A histidine stands out among the mostly hydrophobic helical residues at this site on the target, an SRPBCC family protein. The binder is a 67-residue minibinder with two helices joined by an acidic loop. Nothing here is measured: every structure and every effect is a prediction.

Target sequence: MGRRSSCFTPSETATASSTSTDLKTKAPTSSSTWPSTSVARVSYTVTTDVSPQVVWDALTEFGPRRAQLWPDLSPSSFKVLERGETWARVREGTAGLGIWSIERYEWKEPVITATVEEANAAQTGGTWRMEVRPRTGGGSVLTINMDRRAKGIVGHLIHGLFQITNGHFLAGRTRRMLSNLRG

Starting binder, the initial lead: SKELLKMLAATLKFMAAELADYLDDDDDEDDGEDKPKRKKSASIALRASVKGARIVDAILKELDKQQ

Co-folded model of the target and the binder:
């Protein structure tokens, strides 16, 4: 009975090139402040042979299919709280970890952005942004940017995982979602 | 609380699995000059996550006996 269900909503799957202060390199010269390891600034790019329109429709899909596409989104905890034509407030939770968030998604093609309103592992105001563009030669290029801060012990562990893997884990989850679009 | 400990144990087990997968993946597209340092950090974090999960599981089992 493994707990390999990922705990990451679509808003948590972005990666970044992290920038951090390397305190060990500067030990002889005092650094006055160390940045918290709780910050995830993550950017990555994923390519796919799925067309930009199919990808875009999936990114803005907030019905039950969303939880079937994203490998870590718990169907039983996913709920649309409010929605309009170009925005949605949703509760998203992970299978098996008890991690949840409420985000406001806002979109104007080709960009969708989520902002954390409340969460038990991330601070309010954190964001992730995804942009879809046609790929030269066919398919799509997705660019993802996350800028979020951890909350609590579990949040620090999860955001630390993002930093240590330099977004490899999150890019893999995004590729899995894209593979679920292939029919 | 017992619920927080359950979340922590699940998170540590999840981290151990994902760090193990990361360490086993030689086709990583991220070949930055810091990759050896990240792999060393991941190995340390993997061992800490495994030990942490065992400790939290032991605490949870003891709490179950007392209730």
């Amino acid at each position: 009975m493994g707990r390999r269900s990922s705990c990451f909503t679509p808003s948590e799957t972005a990666t970044a090139s992290s920038t951090s202060t390397d305190l060990k390199t500067k030990a002889p010269t005092s650094s006055s402040t160390w940045p918290s390891t709780s910050v995830a600034r993550v950017s990555y790019t994923v390519t796919t042979d799925v067309s930009p329109q199919v990808v875009w429709d999936a990114l803005t899909e907030f019905g039950p299919r969303r939880a079937q596409l994203w490998p870590d989104l718990s169907p039983s905890s996913f709920k649309v709280l409010e929605r309009g034509e170009t925005w949605a407030r949703v509760r998203e939770g992970t299978a098996g970890l008890g991690i949840w968030s409420i985000e406001r998604y806002e979109w104007k093609e080709p960009v969708i952005t989520a902002t954390v309103e409340e969460a038990n592992a991330a601070q309010t105001g954190g964001t992730w942004r995804m942009e879809v563009r046609p790929r030269t030669g066919g398919g799509s290029v997705l660019t993802i940017n996350m800028d979020r801060r951890a909350k609590g012990i579990v949040g620090h562990l999860i955001h630390g995982l993002f930093q240590i893997t330099n977004g490899h884990f999150l890019a893999g989850r995004t590729r899995r979602m894209l593979s679920n679009l292939r029919g | 609380s017992k619920e927080l400990l359950k979340m922590l144990a699940a998170t540590l087990k999840f981290m151990a699995a994902e760090l193990a997968d990361y360490l086993d993946d030689d086709d990583d597209e991220d070949d930055g000059e810091d990759k050896p340092k990240r792999k060393k950090s991941a190995s340390i974090a993997l061992r800490a996550s495994v030990k942490g999960a065992r400790i939290v599981d032991a605490i949870l089992k003891e709490l179950d006996k007392q209730q």

Introducing E18A+S41I into the binder raises its predicted affinity. In the first helix, Ala18 gives up the glutamate's salt bridge to target Arg173 but still rests on Leu161 and Phe169. In the second, Ile41 reaches target Ile164, where serine had no steady contact. Added hydrophobic packing may outweigh the lost charge pair, though neither replacement is tested alone. This variant becomes the current lead.

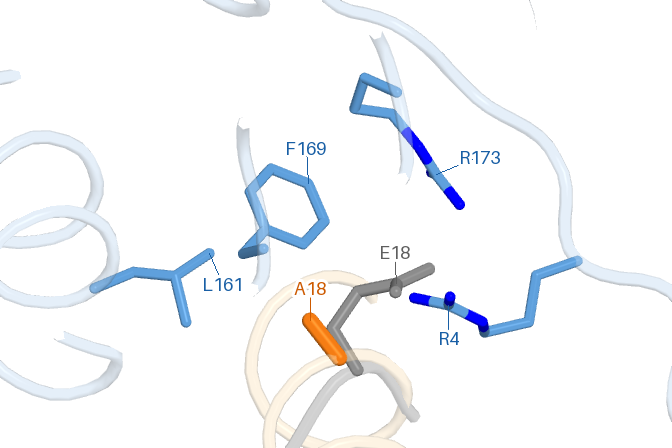
E18A near target Leu161, Phe169 and Arg173, with the old side chain gray, the new one orange and target residues blue. Only one of the repeated predictions is pictured each time, with dashes for its possible hydrogen bonds; the text follows the consensus of the predictions, so the two can differ.

Put simply, Y22Q+R38T makes the modelled binder stick far less tightly than the current lead. Tyr22 lies against target Thr165 and His168, whereas glutamine hydrogen-bonds to the His168 backbone and touches Phe169. Thr38 trades arginine's contacts with target Ile164 and Asn166 for His168. The binder shifts, and its Phe14 and Ala18 leave Leu161, suggesting that the larger side chains help seat it.

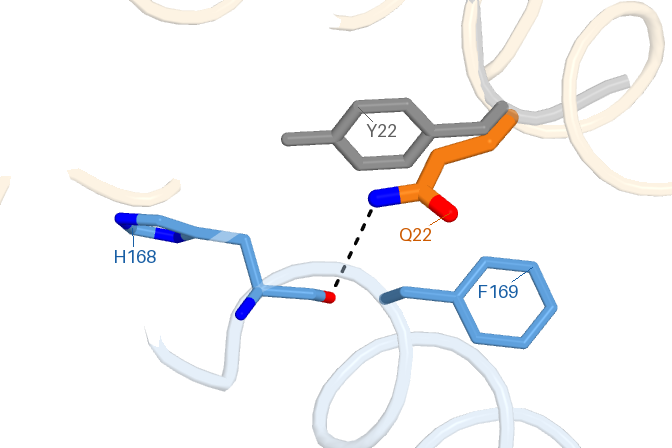
Y22Q by target His168 and Phe169, with the old binder laid onto the new pose.

For M7E+T11I+F14T+M15I, the computed consequence is a large loss in binding. Glu7 moves from target Gly98 and Val154 to Leu97, Ile11 leaves Leu157 and Ile158 for Leu97 and Ile99, and Ile15 retains methionine's partners. Thr14 finds the target's Ser6 backbone and Phe8 but abandons the ring's hydrophobic cluster. Polar groups probably suit this greasy face poorly, and the pose shifts.

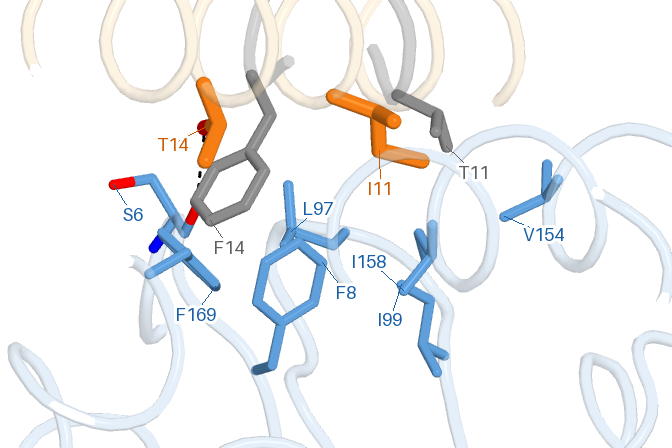
F14T and T11I among target Phe8, Leu97, Ile99, Val154 and Ile158.

If A10Q+Y22Q+R38Q+I44L were made, binding would be expected to suffer badly. Binder positions 10 and 44 make little or no contact either way. Gln22 again swaps ring packing for a hydrogen bond to the target's His168 backbone, and Gln38 leaves Ile164 and Asn166 for His168. The shifted binder gains a salt bridge from Asp21 to target Arg176, which apparently cannot offset reduced packing on Leu161.

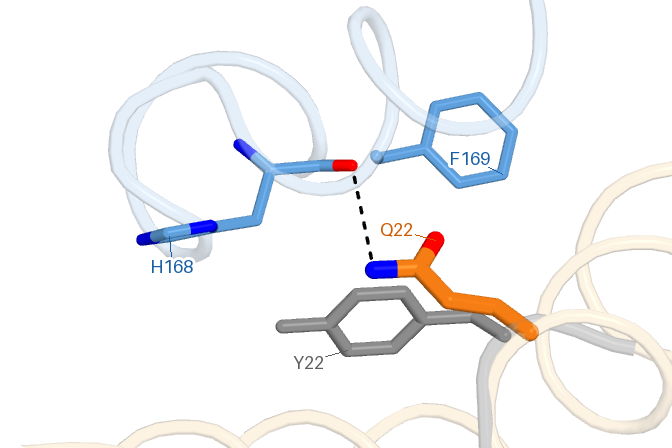
Y22Q beside target His168 and Phe169, with the old binder superimposed on the new pose.

Introducing F14L+L19F+D25S+E29P raises predicted affinity. Leu14 settles against target Ser6 and Phe8, keeping Phe169 but releasing Leu97, Ile158 and Leu161. Phe19 extends leucine's contact with target Leu161 to Ile164 and Thr165, plausibly covering that helix better. The loop replacements remove negative charge and hardly touch the target, while binder Asp21 gains a hydrogen bond to His168. All four carry forward into the current lead.

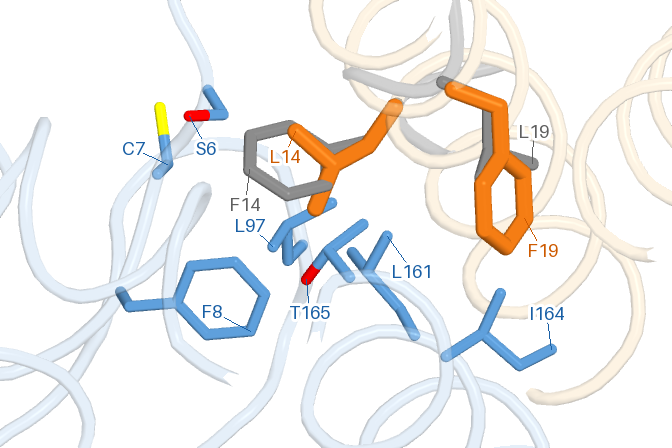
F14L and L19F with target Ser6, Phe8, Leu161, Ile164 and Thr165.

T11V+Y22L makes the binder stick much less tightly in the prediction. Val11 keeps target Leu157 and Ile158 but loses Val154. Leu22 keeps Thr165 but loses His168, and binder Asp21's hydrogen bond to that histidine disappears too. A flat ring may suit the histidine better than a branched chain does.

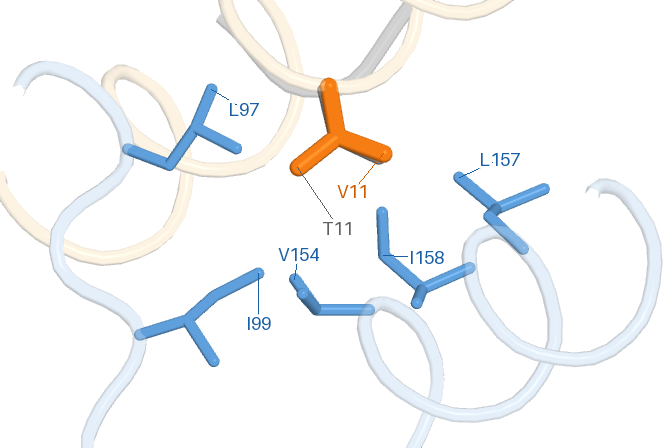
T11V near target Val154, Leu157 and Ile158.

With L12H+L14W+F19Y+S25N, the modelled result is a loss in binding. His12 only grazes target Leu157, on which leucine packs. Trp14 exchanges target Ser6 and Phe8 for Leu97, Tyr19 keeps phenylalanine's partners, and Asn25 stays peripheral. Tryptophan's bulk may explain why the binder shifts, parting Ala18 from target Leu161 and Asp21 from His168.

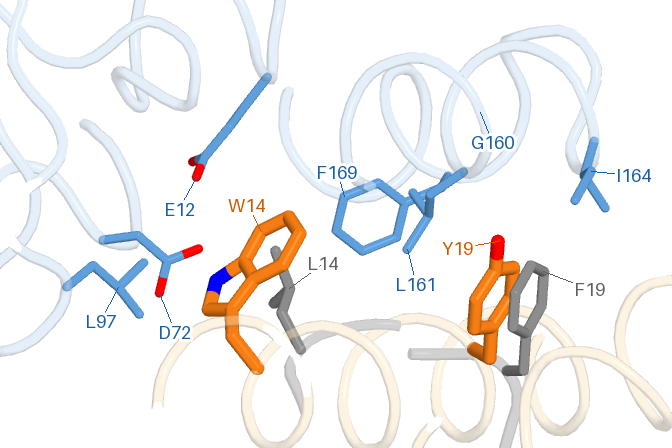
L14W and F19Y around target Leu97, Leu161, Ile164 and Phe169.

If A18Q+F19L+Y22F+Q66L were made, predicted binding would be compromised. Gln18 and Phe22 keep their predecessors' partners, and position 66 remains out of contact. Leu19 holds only target Leu161, giving up Ile164 and Thr165. That smaller footprint is a likely cause, although a polar glutamine against hydrophobic residues could contribute.

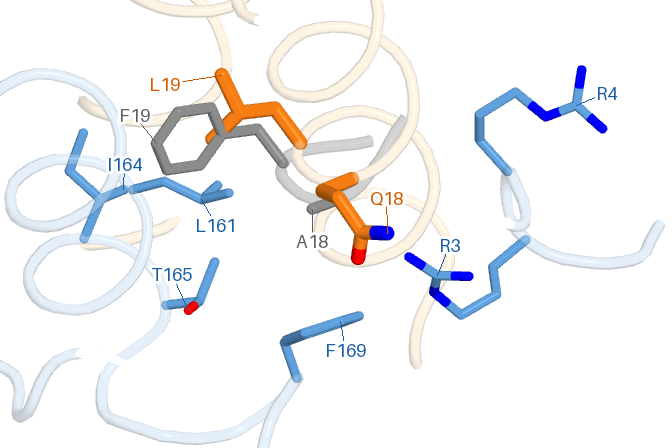
A18Q and F19L by target Leu161, Ile164, Thr165 and Phe169.

Introducing A10E+A17E+A18I+R38K sharply lowers predicted affinity and leaves no reliable placement for the binder. In the current lead, Ala10 and Ala17 make little or no contact, Ala18 rests on target Leu161 and Phe169, and Arg38 meets Ile164 and Asn166. Isoleucine might crowd position 18, but there are no new contacts to confirm this.

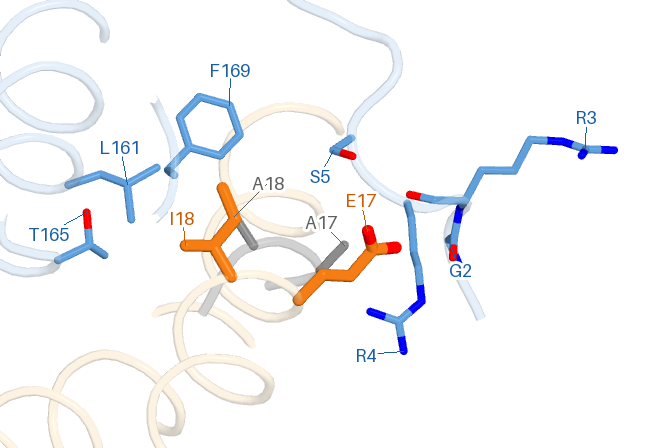
A18I and A17E near target Arg4, Leu161 and Phe169.

Put simply, M7K+L14F+M15Y+D21A makes the modelled binder stick far less tightly, with no trustworthy pose. It replaces the methionines that cover target Gly98, Val154, Leu157 and Leu161, and removes the carboxylate that bonds to His168. Phe14 is tolerated in earlier leads, so the other replacements seem likelier causes.

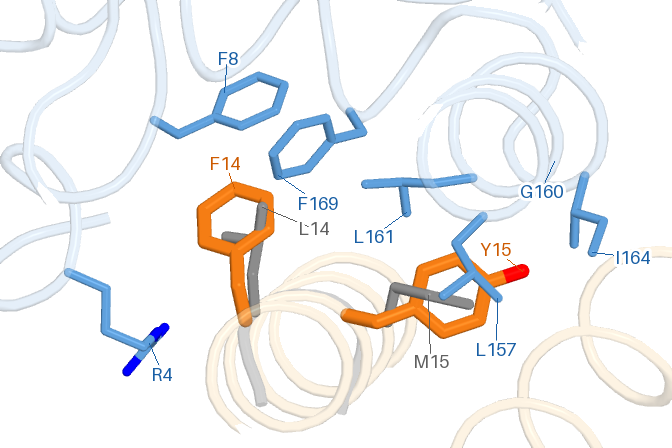
L14F and M15Y with target Phe8, Leu157, Leu161 and Phe169.

For L8S+M15I, the prediction is a large loss in binding. Position 8 only brushes the target helix as either leucine or serine, and Ile15 meets target Leu157 and Leu161 just as methionine does. The contacts do not explain the drop. Both serine and isoleucine favor helices less than the residues they replace, which may matter.

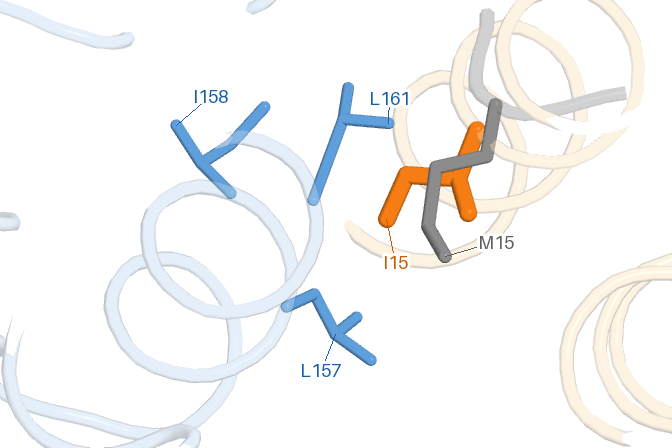
M15I against target Leu157, Ile158 and Leu161.

If A10K+A17K were made, binding would be expected to weaken. Lys10 turns a glancing contact into a hydrogen bond to the target's Gly96 backbone, while Lys17 finds no steady partner. Binder Ile41 picks up target Trp34, but Met7 loses Gly98 and Asp21 loses His168, and those losses may outweigh the gains.

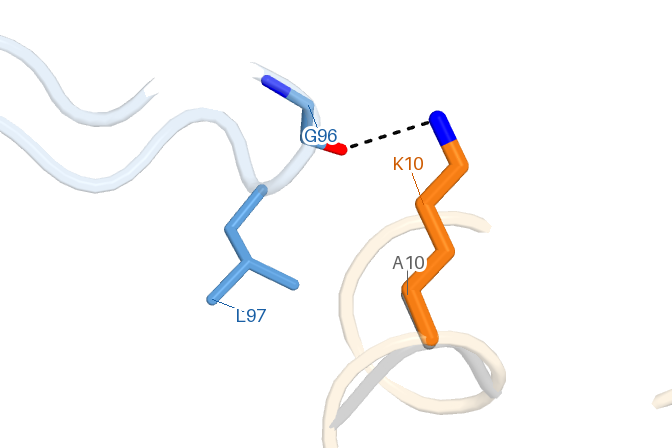
A10K by target Gly96 and Leu97, with the old binder overlaid on the new pose.

Introducing A10L+A18M+F19V+D21E greatly lowers computed affinity, and the binder's position becomes uncertain. Both alanines grow, the ring spanning target Leu161, Ile164 and Thr165 gives way to a small valine, and the acid facing His168 lengthens. Any of these could disturb the fit.

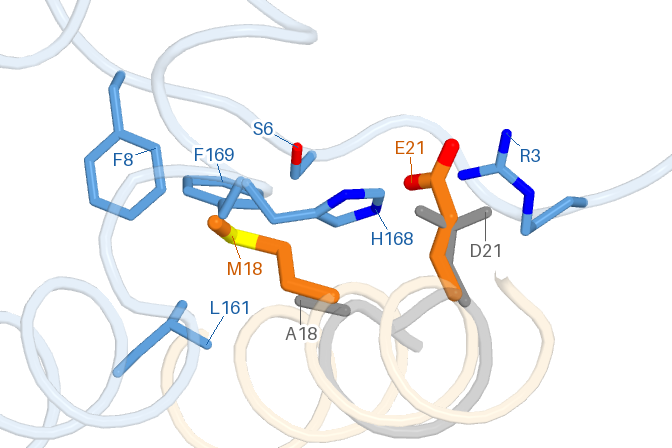
A18M and D21E near target Leu161, His168 and Phe169, with the variant laid onto the earlier design's pose.

L4E+Y22F makes the binder stick about as tightly as before in the model, and the current lead stays. Glu4 loses only a light touch on target Ile153 and Val154. Phe22 keeps Thr165 and His168 despite a shifted pose, suggesting that tyrosine's ring matters more than its hydroxyl.

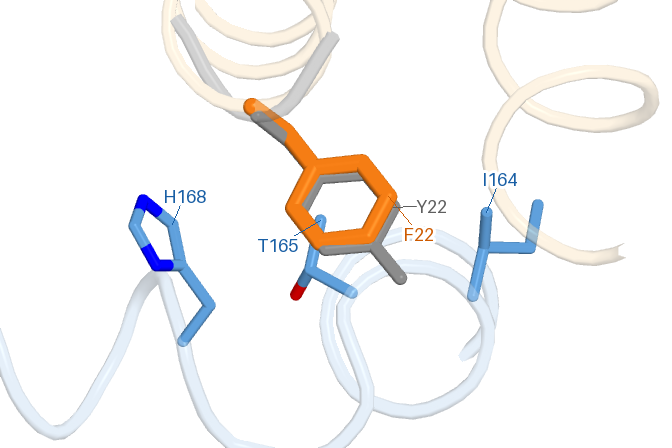
Y22F beside target Ile164, Thr165 and His168.

With M7F+L8K+F19L+Y22M, the predicted consequence is a large loss in binding, without a dependable pose. The variant alters the side chains by target Val154 and removes both rings that flank Thr165. Losing the rings fits earlier results, but their share cannot be separated.

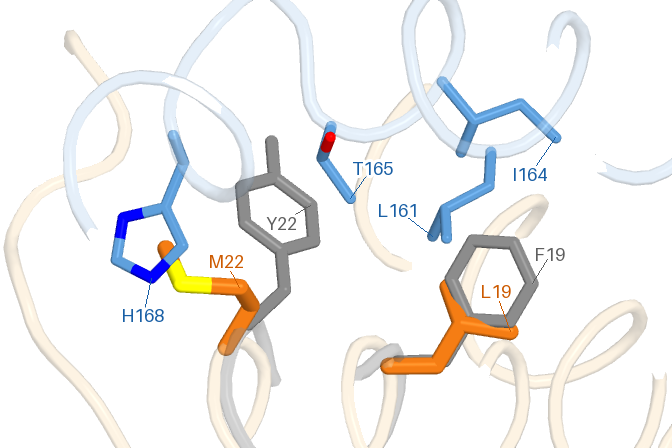
Y22M and F19L near target Leu161, Thr165 and His168, with the variant placed on the earlier design's pose.

The best design overall combines E18A+S41I with F14L+L19F+D25S+E29P. It is predicted to bind far better than the starting binder, through a confidently modelled interface.

Final sequence: SKELLKMLAATLKLMAAAFADYLDSDDDPDDGEDKPKRKKIASIALRASVKGARIVDAILKELDKQQ

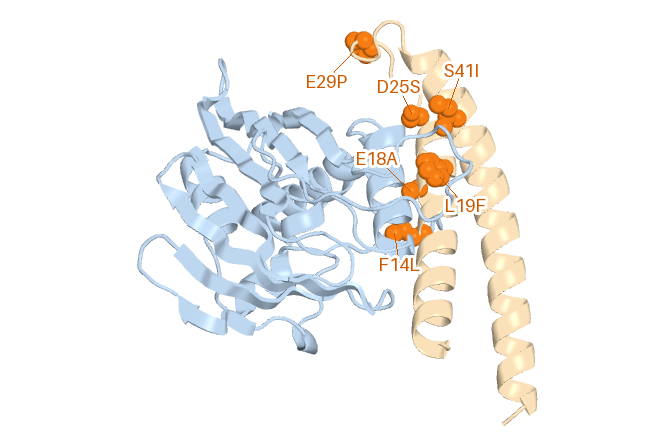
The final complex, with the target pale blue, the binder pale orange and side chains that differ from the start as orange spheres.

The predictions favor a largely hydrophobic face on the binder's first helix. Met7, Thr11, Leu12 and Met15 cover the target from Val154 to Leu161, Leu14 meets Phe8 and Phe169, and a small Ala18 sits against Leu161 and Phe169. They favor aromatic rings at binder positions 19 and 22: phenylalanine across target Leu161, Ile164 and Thr165, and tyrosine or phenylalanine against His168, which also hydrogen-bonds to binder Asp21. From the second helix, the long Arg38 and hydrophobic Ile41 close on target Ile164.

They disfavor variants with nonaromatic residues at 19 or 22, larger ones at 18, isoleucine at 15, or charges at 7, 10 and 17, although each appears only alongside other replacements. A new hydrogen bond or salt bridge is not expected to make up for lost packing on this target.